The target is the Sm-like protein LSM6A from seed plants, a member of a family of RNA-binding proteins. The site is a patch of β-strands with neighboring loops and helical segments, mixing hydrophobic and charged side chains.

Target sequence: MSGVEEKVSGTTKTPADFLKSIRGRPVVVKLNSGVDYRGTLTCLDGYMNIAMEQTEEYVNGQLKNKYGDAFIRGNNVLYISTVNMTVADGA

Starting antibody Fv: VH: EVQLVESGGGLVKPGGSLRLSCAASGFTFSSKIMSWVRQTPEKRLEWVATINAGGGITYFPDSVQGRFTISRDNAKNSLYLQMNSLRAEDTAVYYCARVNPRLSLYAFDSWGQGTTVTVSS VL: DIVMTQTPLSLSVTPGQPASISCKSSQSLDDEILGALLNWYLQKPGQSPQLLIYLASKRFSGVPDRFSGSGSGTDFTLKISRVEAEDVGVYYCLQFRSESLTFGGGTKVEIK

The two are predicted to dock like this:
Amino acid sequence: MSGVEEKVSGTTKTPADFLKSIRGRPVVVKLNSGVDYRGTLTCLDGYMNIAMEQTEEYVNGQLKNKYGDAFIRGNNVLYISTVNMTVADGA
Amino acid sequence: EVQLVESGGGLVKPGGSLRLSCAASGFTFSSKIMSWVRQTPEKRLEWVATINAGGGITYFPDSVQGRFTISRDNAKNSLYLQMNSLRAEDTAVYYCARVNPRLSLYAFDSWGQGTTVTVSS
Amino acid sequence: DIVMTQTPLSLSVTPGQPASISCKSSQSLDDEILGALLNWYLQKPGQSPQLLIYLASKRFSGVPDRFSGSGSGTDFTLKISRVEAEDVGVYYCLQFRSESLTFGGGTKVEIK
């Protein structure tokens, strides 16, 4: 295992520092609707506008759709977190 | 080589409808975010619509919200714009464009040649 | 909507001389994470637009290094250090700070 520095387990100084550190990582984006999108974060801005790739849509813990690239407006985003969880954490 | 070819433009009366198509090749269309951008006779560029790769999430400016629908058929590598309740200000050359989110949230890194829509009585 | 104002409307340049194009926004385009949320496009005569610069200052693949972008807040500049014949066309800035994307009105660059 070469070169893995996981900022998920460490503390960052600001929310912006955290968001910069997770670009390119697997993430879960929770929408205000309760829907989860899981995929690789490609880009985000400070208003939580989010672009992802290899995106999967989950509703009530069940995979409903698979997408490629997805763009999600920040006003629909409740939170973003890194996917360092086991299946039990995500269920 | 990435290619985007729009079609379906024409002359239509105010209040009418028109459906534009964009045929894509040279990339994995089904995995890419796509947009429509139009160019008015005054040469202004206006963003019209964006659709996620899966087709279930779409975005529009207020000027076309409720009148235009963007859709895609990933099996046919095709992007569509359904335009209803057309107005004179919708007269433009309509381009389809590919979004590259690895560059920025809205980097249009490939554009078609455009199809012309004229709304005139 | 964020209003984007480009100046000049047109610019006539002797080959080999520099050109400078201004884009001003009605609101700040600065973002704490990405920097400035502004792209530049060139539409050559008879062609569709093409991406030149993204995030105010980053050159897209294949764009010559004579093109450079700069600026922050509400004031942005695209410079061409030595204009060549192939650089003629209309240059557009695009902001994506807001949900309604808006372009500047364009600056036509010509060779005299």

All structures and binding effects described here came from a structure prediction model, not from laboratory measurement. Numbering runs sequentially along each chain. Each round mutated the parent sequence, meaning the best design up to that point, and mutations were carried forward only where stated.

Round 1, light-chain Arg97→Glu, was predicted to be deleterious. In CDR-L3, the arginine had formed a salt bridge with target Asp45 and rested against Tyr47. Glutamate still touched Tyr47 and hydrogen-bonded to it, but that apparently did not make up for losing the charge pair.

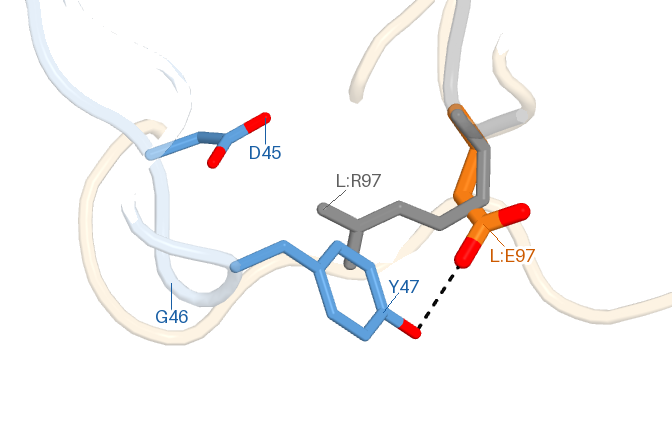
Light-chain Arg97→Glu near target Asp45, Gly46 and Tyr47, with the old side chain gray, the new one orange and target residues blue. Each close-up shows one of several predicted models, with close polar atoms joined by dashes; a bond that most other predictions lack is treated as absent in the text.

Round 2 combined heavy-chain Leu103→Phe/light-chain Asp31→Glu and ranked far lower. Position 103 in CDR-H3 went from grazing target Arg23 to no stable contact. In CDR-L1, the longer Glu31 kept the hydrogen bond to the target Gly46 backbone and reached Tyr47, while light-chain Arg97 lost its salt bridge. Crowding around target Asp45 is plausible, though neither mutation was tested alone.

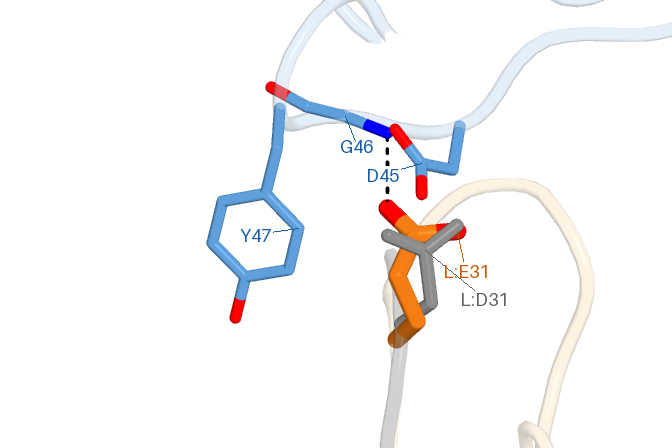
Light-chain Asp31→Glu beside target Asp45, Gly46 and Tyr47.

In round 3, heavy-chain Leu105→Pro was predicted to weaken binding. This CDR-H3 leucine had lain across target Cys43, Asp45, Asn49 and Phe71, whereas proline reached only Cys43. Its compact ring probably left much of that surface uncovered.

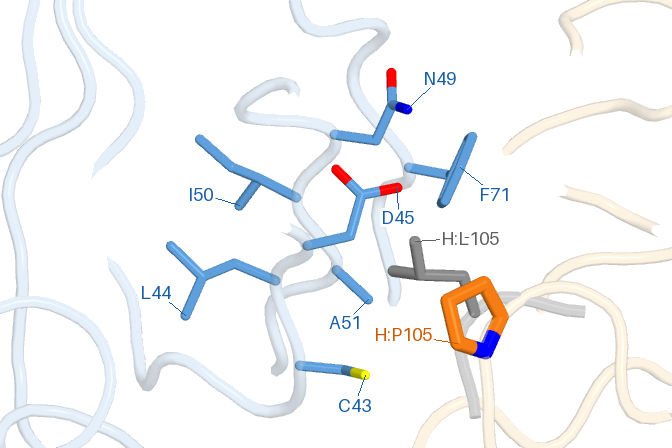
Heavy-chain Leu105→Pro among target residues including Cys43, Asp45, Asn49 and Phe71.

Light-chain Asp31→Asn, in round 4, was far inferior by the score. The aspartate had sat close to the like-charged target Asp45, so a neutral amide might have been expected to help. Instead, the model could no longer place the antibody with confidence, leaving no new contacts to explain the result.

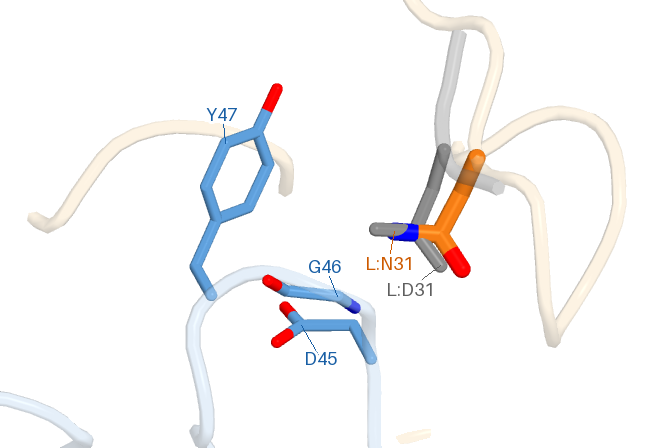
Light-chain Asp31→Asn with target Asp45, Gly46 and Tyr47.

Round 5 introduced light-chain Asp31→Tyr/Leu34→Phe, making the design much less likely to bind, by the model. The original CDR-L1 residues had together covered the target from Cys43 to Gly46. No reliable binding arrangement emerged with the aromatic rings, so excess bulk is only a guess at the cause.

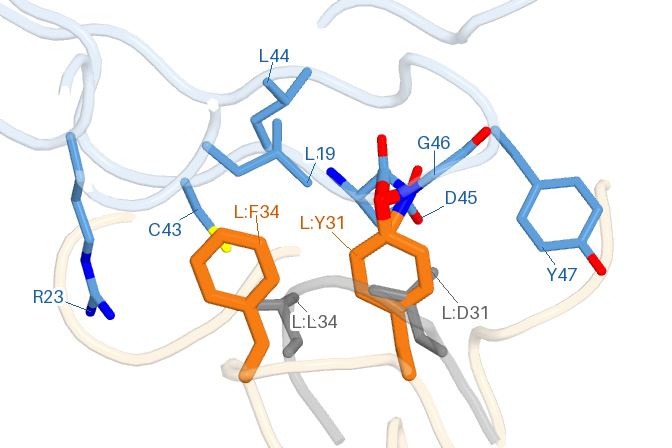
Light-chain Asp31→Tyr/Leu34→Phe with target Leu19, Arg23 and Cys43 through Tyr47.

Light-chain Asp31→Tyr/Arg97→Ile followed in round 6 and was predicted to be strongly deleterious. Both original side chains had met target Asp45, and the placement of the mutant was again uncertain. Isoleucine cannot form a salt bridge, but its share of the loss could not be separated from that of tyrosine.

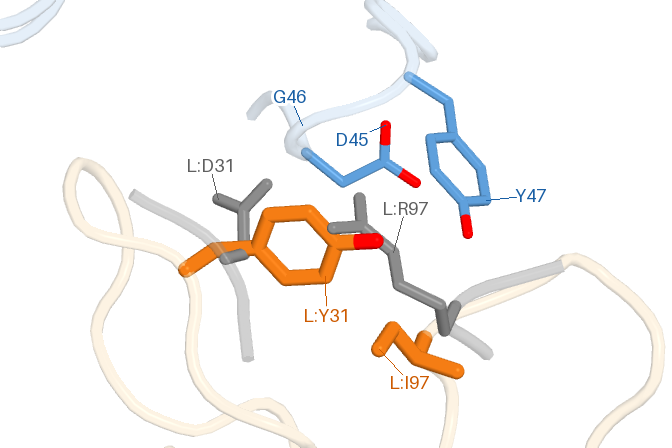
Light-chain Asp31→Tyr/Arg97→Ile near target Asp45, Gly46 and Tyr47.

Round 7, heavy-chain Ala53→Gly, was predicted to strengthen binding. The CDR-H2 alanine had pressed against target Gly68 and Asp69. Glycine kept the backbone hydrogen bond to Asp69 and added one to Tyr67, which heavy-chain Gly54 and Ile57 now also engaged. Removing the methyl group probably let the loop settle closer to the target strand. This design became the parent sequence.

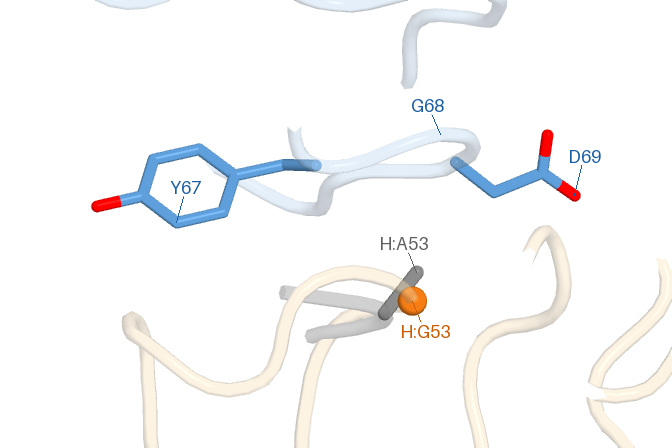
Heavy-chain Ala53→Gly alongside target Tyr67, Gly68 and Asp69.

In round 8, heavy-chain Ile33→Phe/Arg102→Leu ranked far lower. Phenylalanine in CDR-H1 kept the isoleucine's contacts with target Asp69, Ala70 and Phe71 and added Ala51, but the CDR-H2 contacts just gained with Tyr67 disappeared. Leucine in CDR-H3 gave up the arginine's salt bridge with target Glu53. Either a displaced loop or the missing charge could have been responsible.

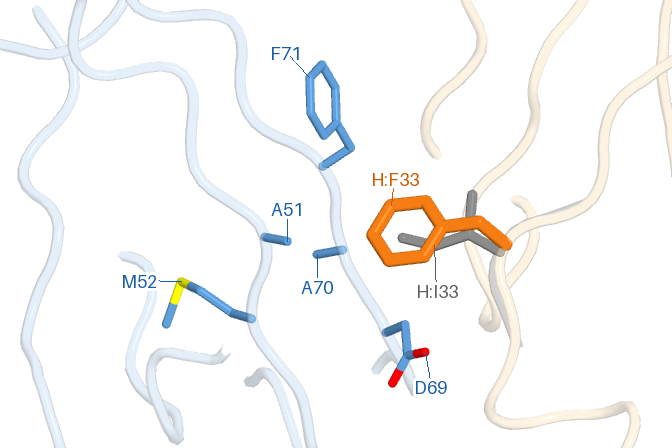
Heavy-chain Ile33→Phe with target Ala51, Met52, Asp69, Ala70 and Phe71.

Heavy-chain Gly53→Asn, in round 9, was predicted to weaken binding greatly. Asparagine touched target Tyr67 and Asp69 and hydrogen-bonded to the Asp69 backbone, but glycine's backbone-to-backbone bonds were gone. Together with the alanine comparison, this suggested that a side chain here hinders close approach of the main chains.

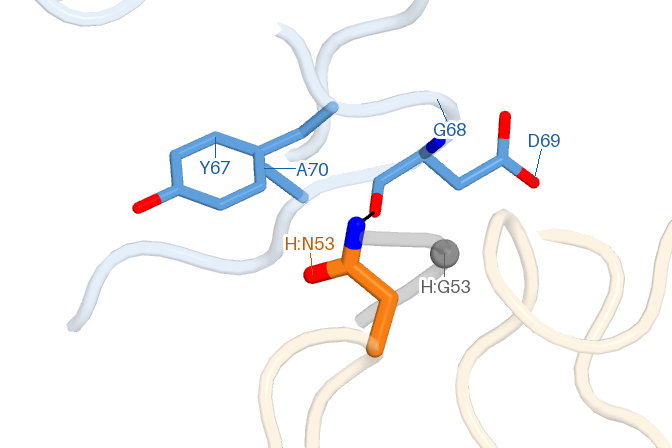
Heavy-chain Gly53→Asn beside target Tyr67 through Ala70.

Round 10 brought heavy-chain Arg102→Ser/Leu105→Lys, which was far inferior by the score. Serine lost the salt bridge to target Glu53. Lysine paired with target Asp45 but shed the leucine's contacts with Cys43, Asn49 and Ile50, and light-chain Arg97 lost its own bridge to Asp45. The new charge seemed to compete for an existing partner while sacrificing hydrophobic coverage.

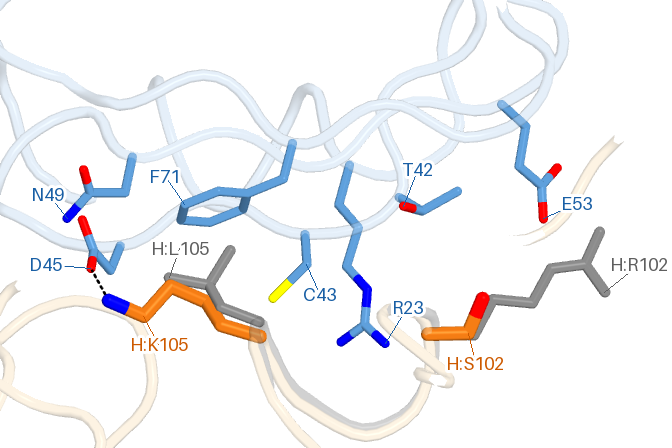
Heavy-chain Arg102→Ser/Leu105→Lys with target residues including Arg23, Asp45, Glu53 and Phe71.

In round 11, heavy-chain Pro101→Ala was predicted to be neutral. The CDR-H3 proline had only skimmed target Thr42, Cys43, Ala51 and Asp69 in this parent sequence. Alanine made a backbone hydrogen bond to Thr42, and there was probably little packing to lose. Proline stayed.

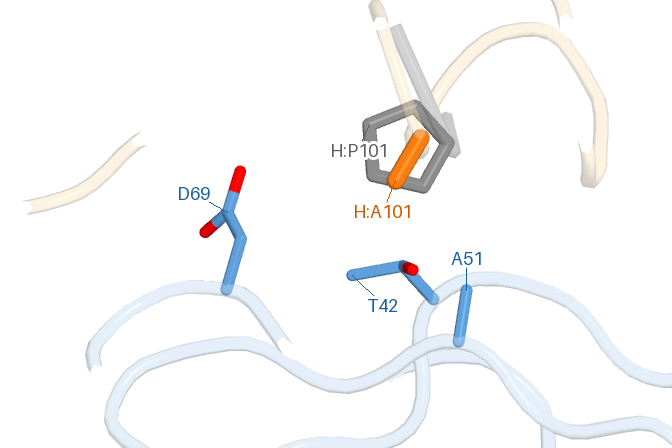
Heavy-chain Pro101→Ala near target Thr42, Ala51 and Asp69.

Round 12 combined heavy-chain Gly55→Asn/Tyr59→Phe and ranked higher. In CDR-H2, phenylalanine preserved the ring's contacts with target Phe71 and Arg73 but dropped the tyrosine's hydrogen bonds to their backbone. Position 55 remained at the fringe of target Tyr67. Elsewhere, heavy-chain Asn52 and Pro101 gained contacts while Gly53 and Ile57 lost some, so the contacts offered no clear explanation. Both mutations entered the parent sequence.

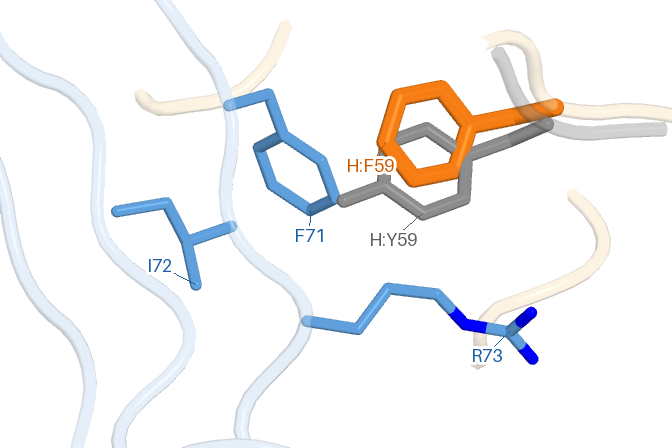
Heavy-chain Tyr59→Phe against target Phe71, Ile72 and Arg73.

Heavy-chain Ser31→Asn/Asn55→Met, in round 13, was less likely to bind, by the model. Asn31 in CDR-H1 retained the backbone hydrogen bond to target Asp69 and added contact with Gly68, but neighboring heavy-chain Lys32 lost its salt bridge to Asp69. Methionine, like asparagine, hardly reached target Tyr67. Either mutation may have contributed.

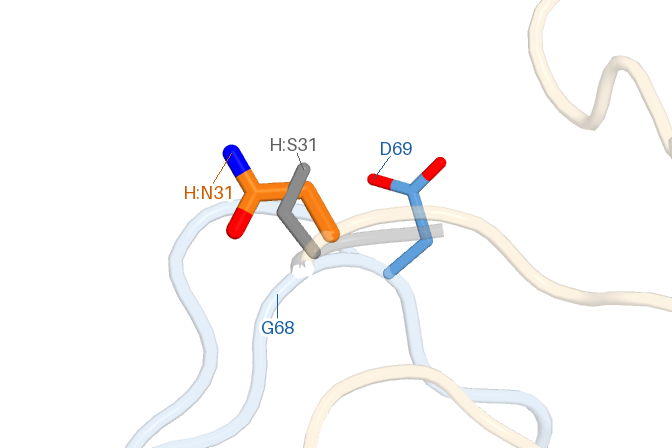
Heavy-chain Ser31→Asn next to target Gly68 and Asp69.

Round 14, heavy-chain Asn55→Gly, was predicted to be deleterious. This reversion isolated Asn55 as useful alongside Phe59, although neither asparagine nor glycine did more than brush target Tyr67. Heavy-chain Pro101 exchanged its contacts with target Thr42 and Asp69 for Ala51, hinting at an indirect effect on how the loops sat.

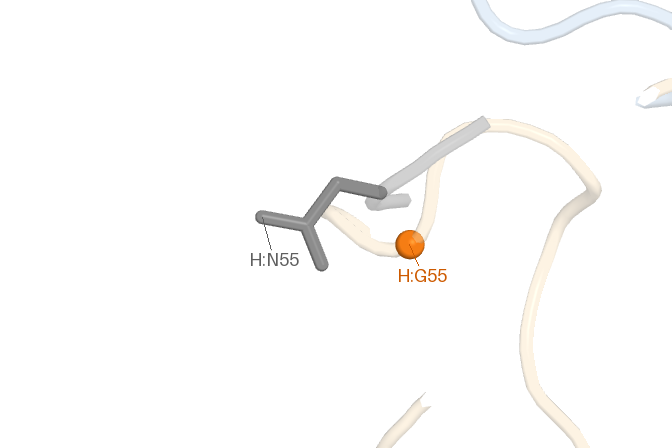
Heavy-chain Asn55→Gly, with no target residue close enough to be drawn.

In round 15, heavy-chain Gly53→Ala/light-chain Leu34→Arg ranked far lower. Arginine kept the leucine's contacts with target Cys43, Leu44 and Asp45 but brought positive charge near target Arg23, and the light-chain Arg97 salt bridge vanished. Repulsion was a plausible cost. However, Ala53, which kept its backbone bond to target Asp69, had already been inferior to glycine.

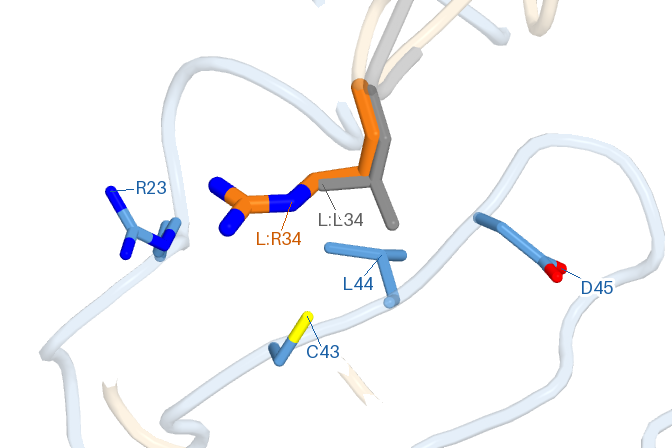
Light-chain Leu34→Arg with target Arg23, Cys43, Leu44 and Asp45.

Light-chain Arg97→Trp, in round 16, was predicted to weaken binding sharply. Tryptophan still lay against target Tyr47 but lost both the hydrogen bond to it and the salt bridge to Asp45. As with glutamate, touching the tyrosine appeared insufficient without the positive charge.

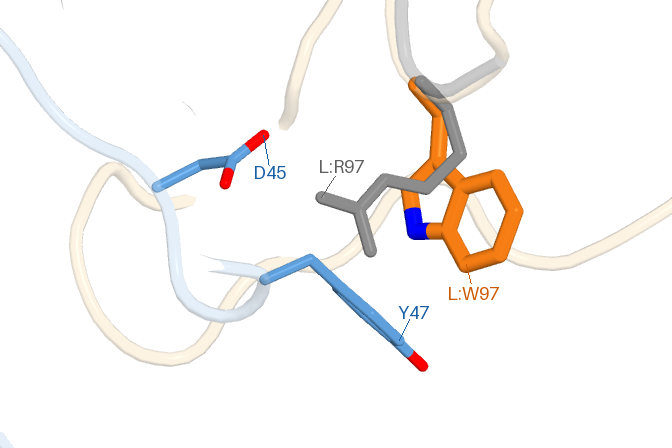
Light-chain Arg97→Trp beside target Asp45 and Tyr47.

Round 17 introduced light-chain Ile33→Met/Leu37→His and ranked about level with the parent sequence. In CDR-L1, methionine retained the isoleucine's contacts with target Ala16, Leu19, Leu44 and Asp45, adding Gly46 and a backbone hydrogen bond to Arg23. Histidine hydrogen-bonded to Asp45, which leucine had scarcely reached, but light-chain Arg97 lost its salt bridge. Gains and losses may have canceled, and neither mutation was kept.

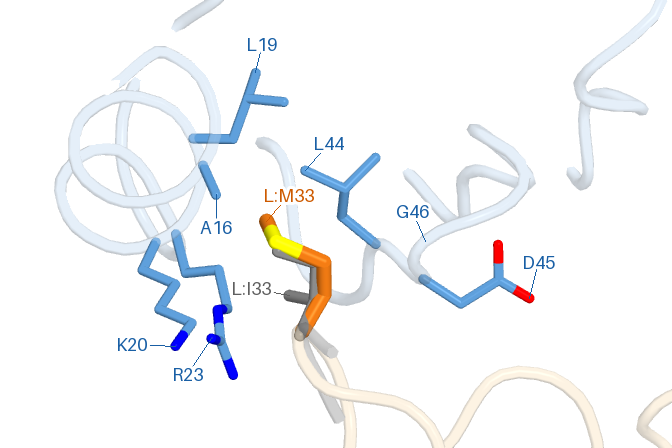
Light-chain Ile33→Met among target residues including Ala16, Leu19, Arg23 and Leu44.

Heavy-chain Pro101→Ile/Tyr106→Phe, in round 18, was predicted to be beneficial. Isoleucine kept the proline's backbone bond to target Thr42 and its contact with Asp69, while also nestling against Thr42, Ala51 and Met52. Position 106, also in CDR-H3, met target Phe71 with either ring. Fuller packing at 101 is the more visible explanation, but the mutations were not tested separately. Both were kept.

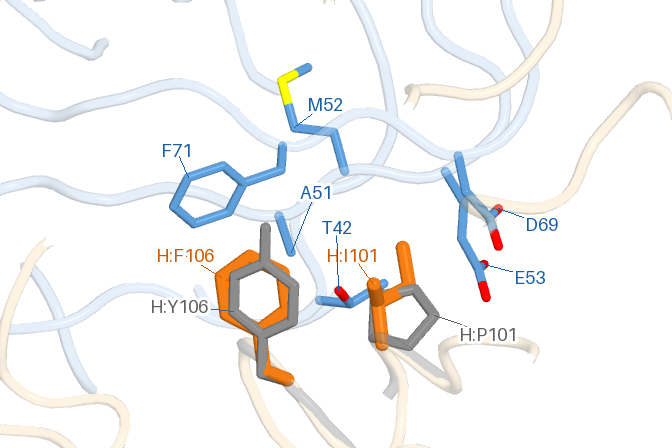
Heavy-chain Pro101→Ile/Tyr106→Phe with target residues including Thr42, Ala51, Met52 and Phe71.

The round 18 design was the best overall and ranked far higher than the start, with a confidently predicted interface. It carried heavy-chain Ala53→Gly/Gly55→Asn/Tyr59→Phe/Pro101→Ile/Tyr106→Phe and an unchanged light chain.

Final sequence: VH: EVQLVESGGGLVKPGGSLRLSCAASGFTFSSKIMSWVRQTPEKRLEWVATINGGNGITFFPDSVQGRFTISRDNAKNSLYLQMNSLRAEDTAVYYCARVNIRLSLFAFDSWGQGTTVTVSS VL: DIVMTQTPLSLSVTPGQPASISCKSSQSLDDEILGALLNWYLQKPGQSPQLLIYLASKRFSGVPDRFSGSGSGTDFTLKISRVEAEDVGVYYCLQFRSESLTFGGGTKVEIK

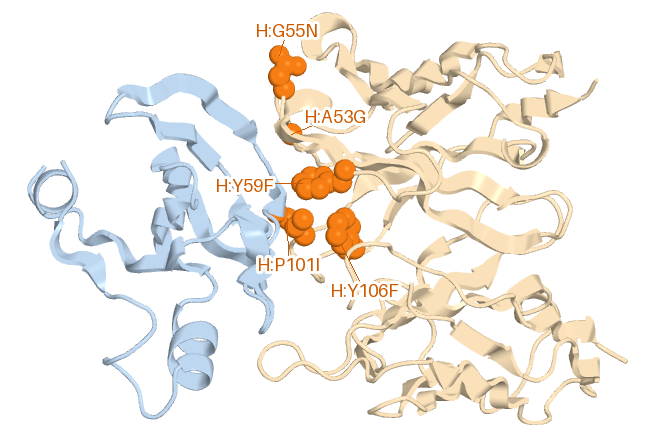
The whole final complex, with the target pale blue, the binder pale orange and side chains that differ from the start shown as orange spheres.

For this target, the predictions favor a hydrophobic center with well-placed charges around it. Heavy-chain Ile33, Phe59, Leu105 and Phe106 gather around target Phe71, while heavy-chain Ile101 covers target Ala51 and Met52. Along the target strand bearing Asp69, they favor close backbone pairing, with glycine at heavy-chain 53 and, for less obvious reasons, asparagine at 55. Basic side chains should meet the target's acids: light-chain Arg97 with Asp45, heavy-chain Arg102 with Glu53 and heavy-chain Lys32 with Asp69, although only Arg97 was tested alone. In the light chain, they also favor keeping Asp31, despite its like-charged neighbor, and aliphatic residues at 33 and 34.

The predictions argue against adding a side chain at heavy-chain 53, shrinking heavy-chain Leu105, or replacing light-chain Asp31 or Arg97. With less certainty, because those mutations came in pairs, they also disfavor positive charge at heavy-chain 105 or light-chain 34, and aromatic bulk at heavy-chain 33 or light-chain 34.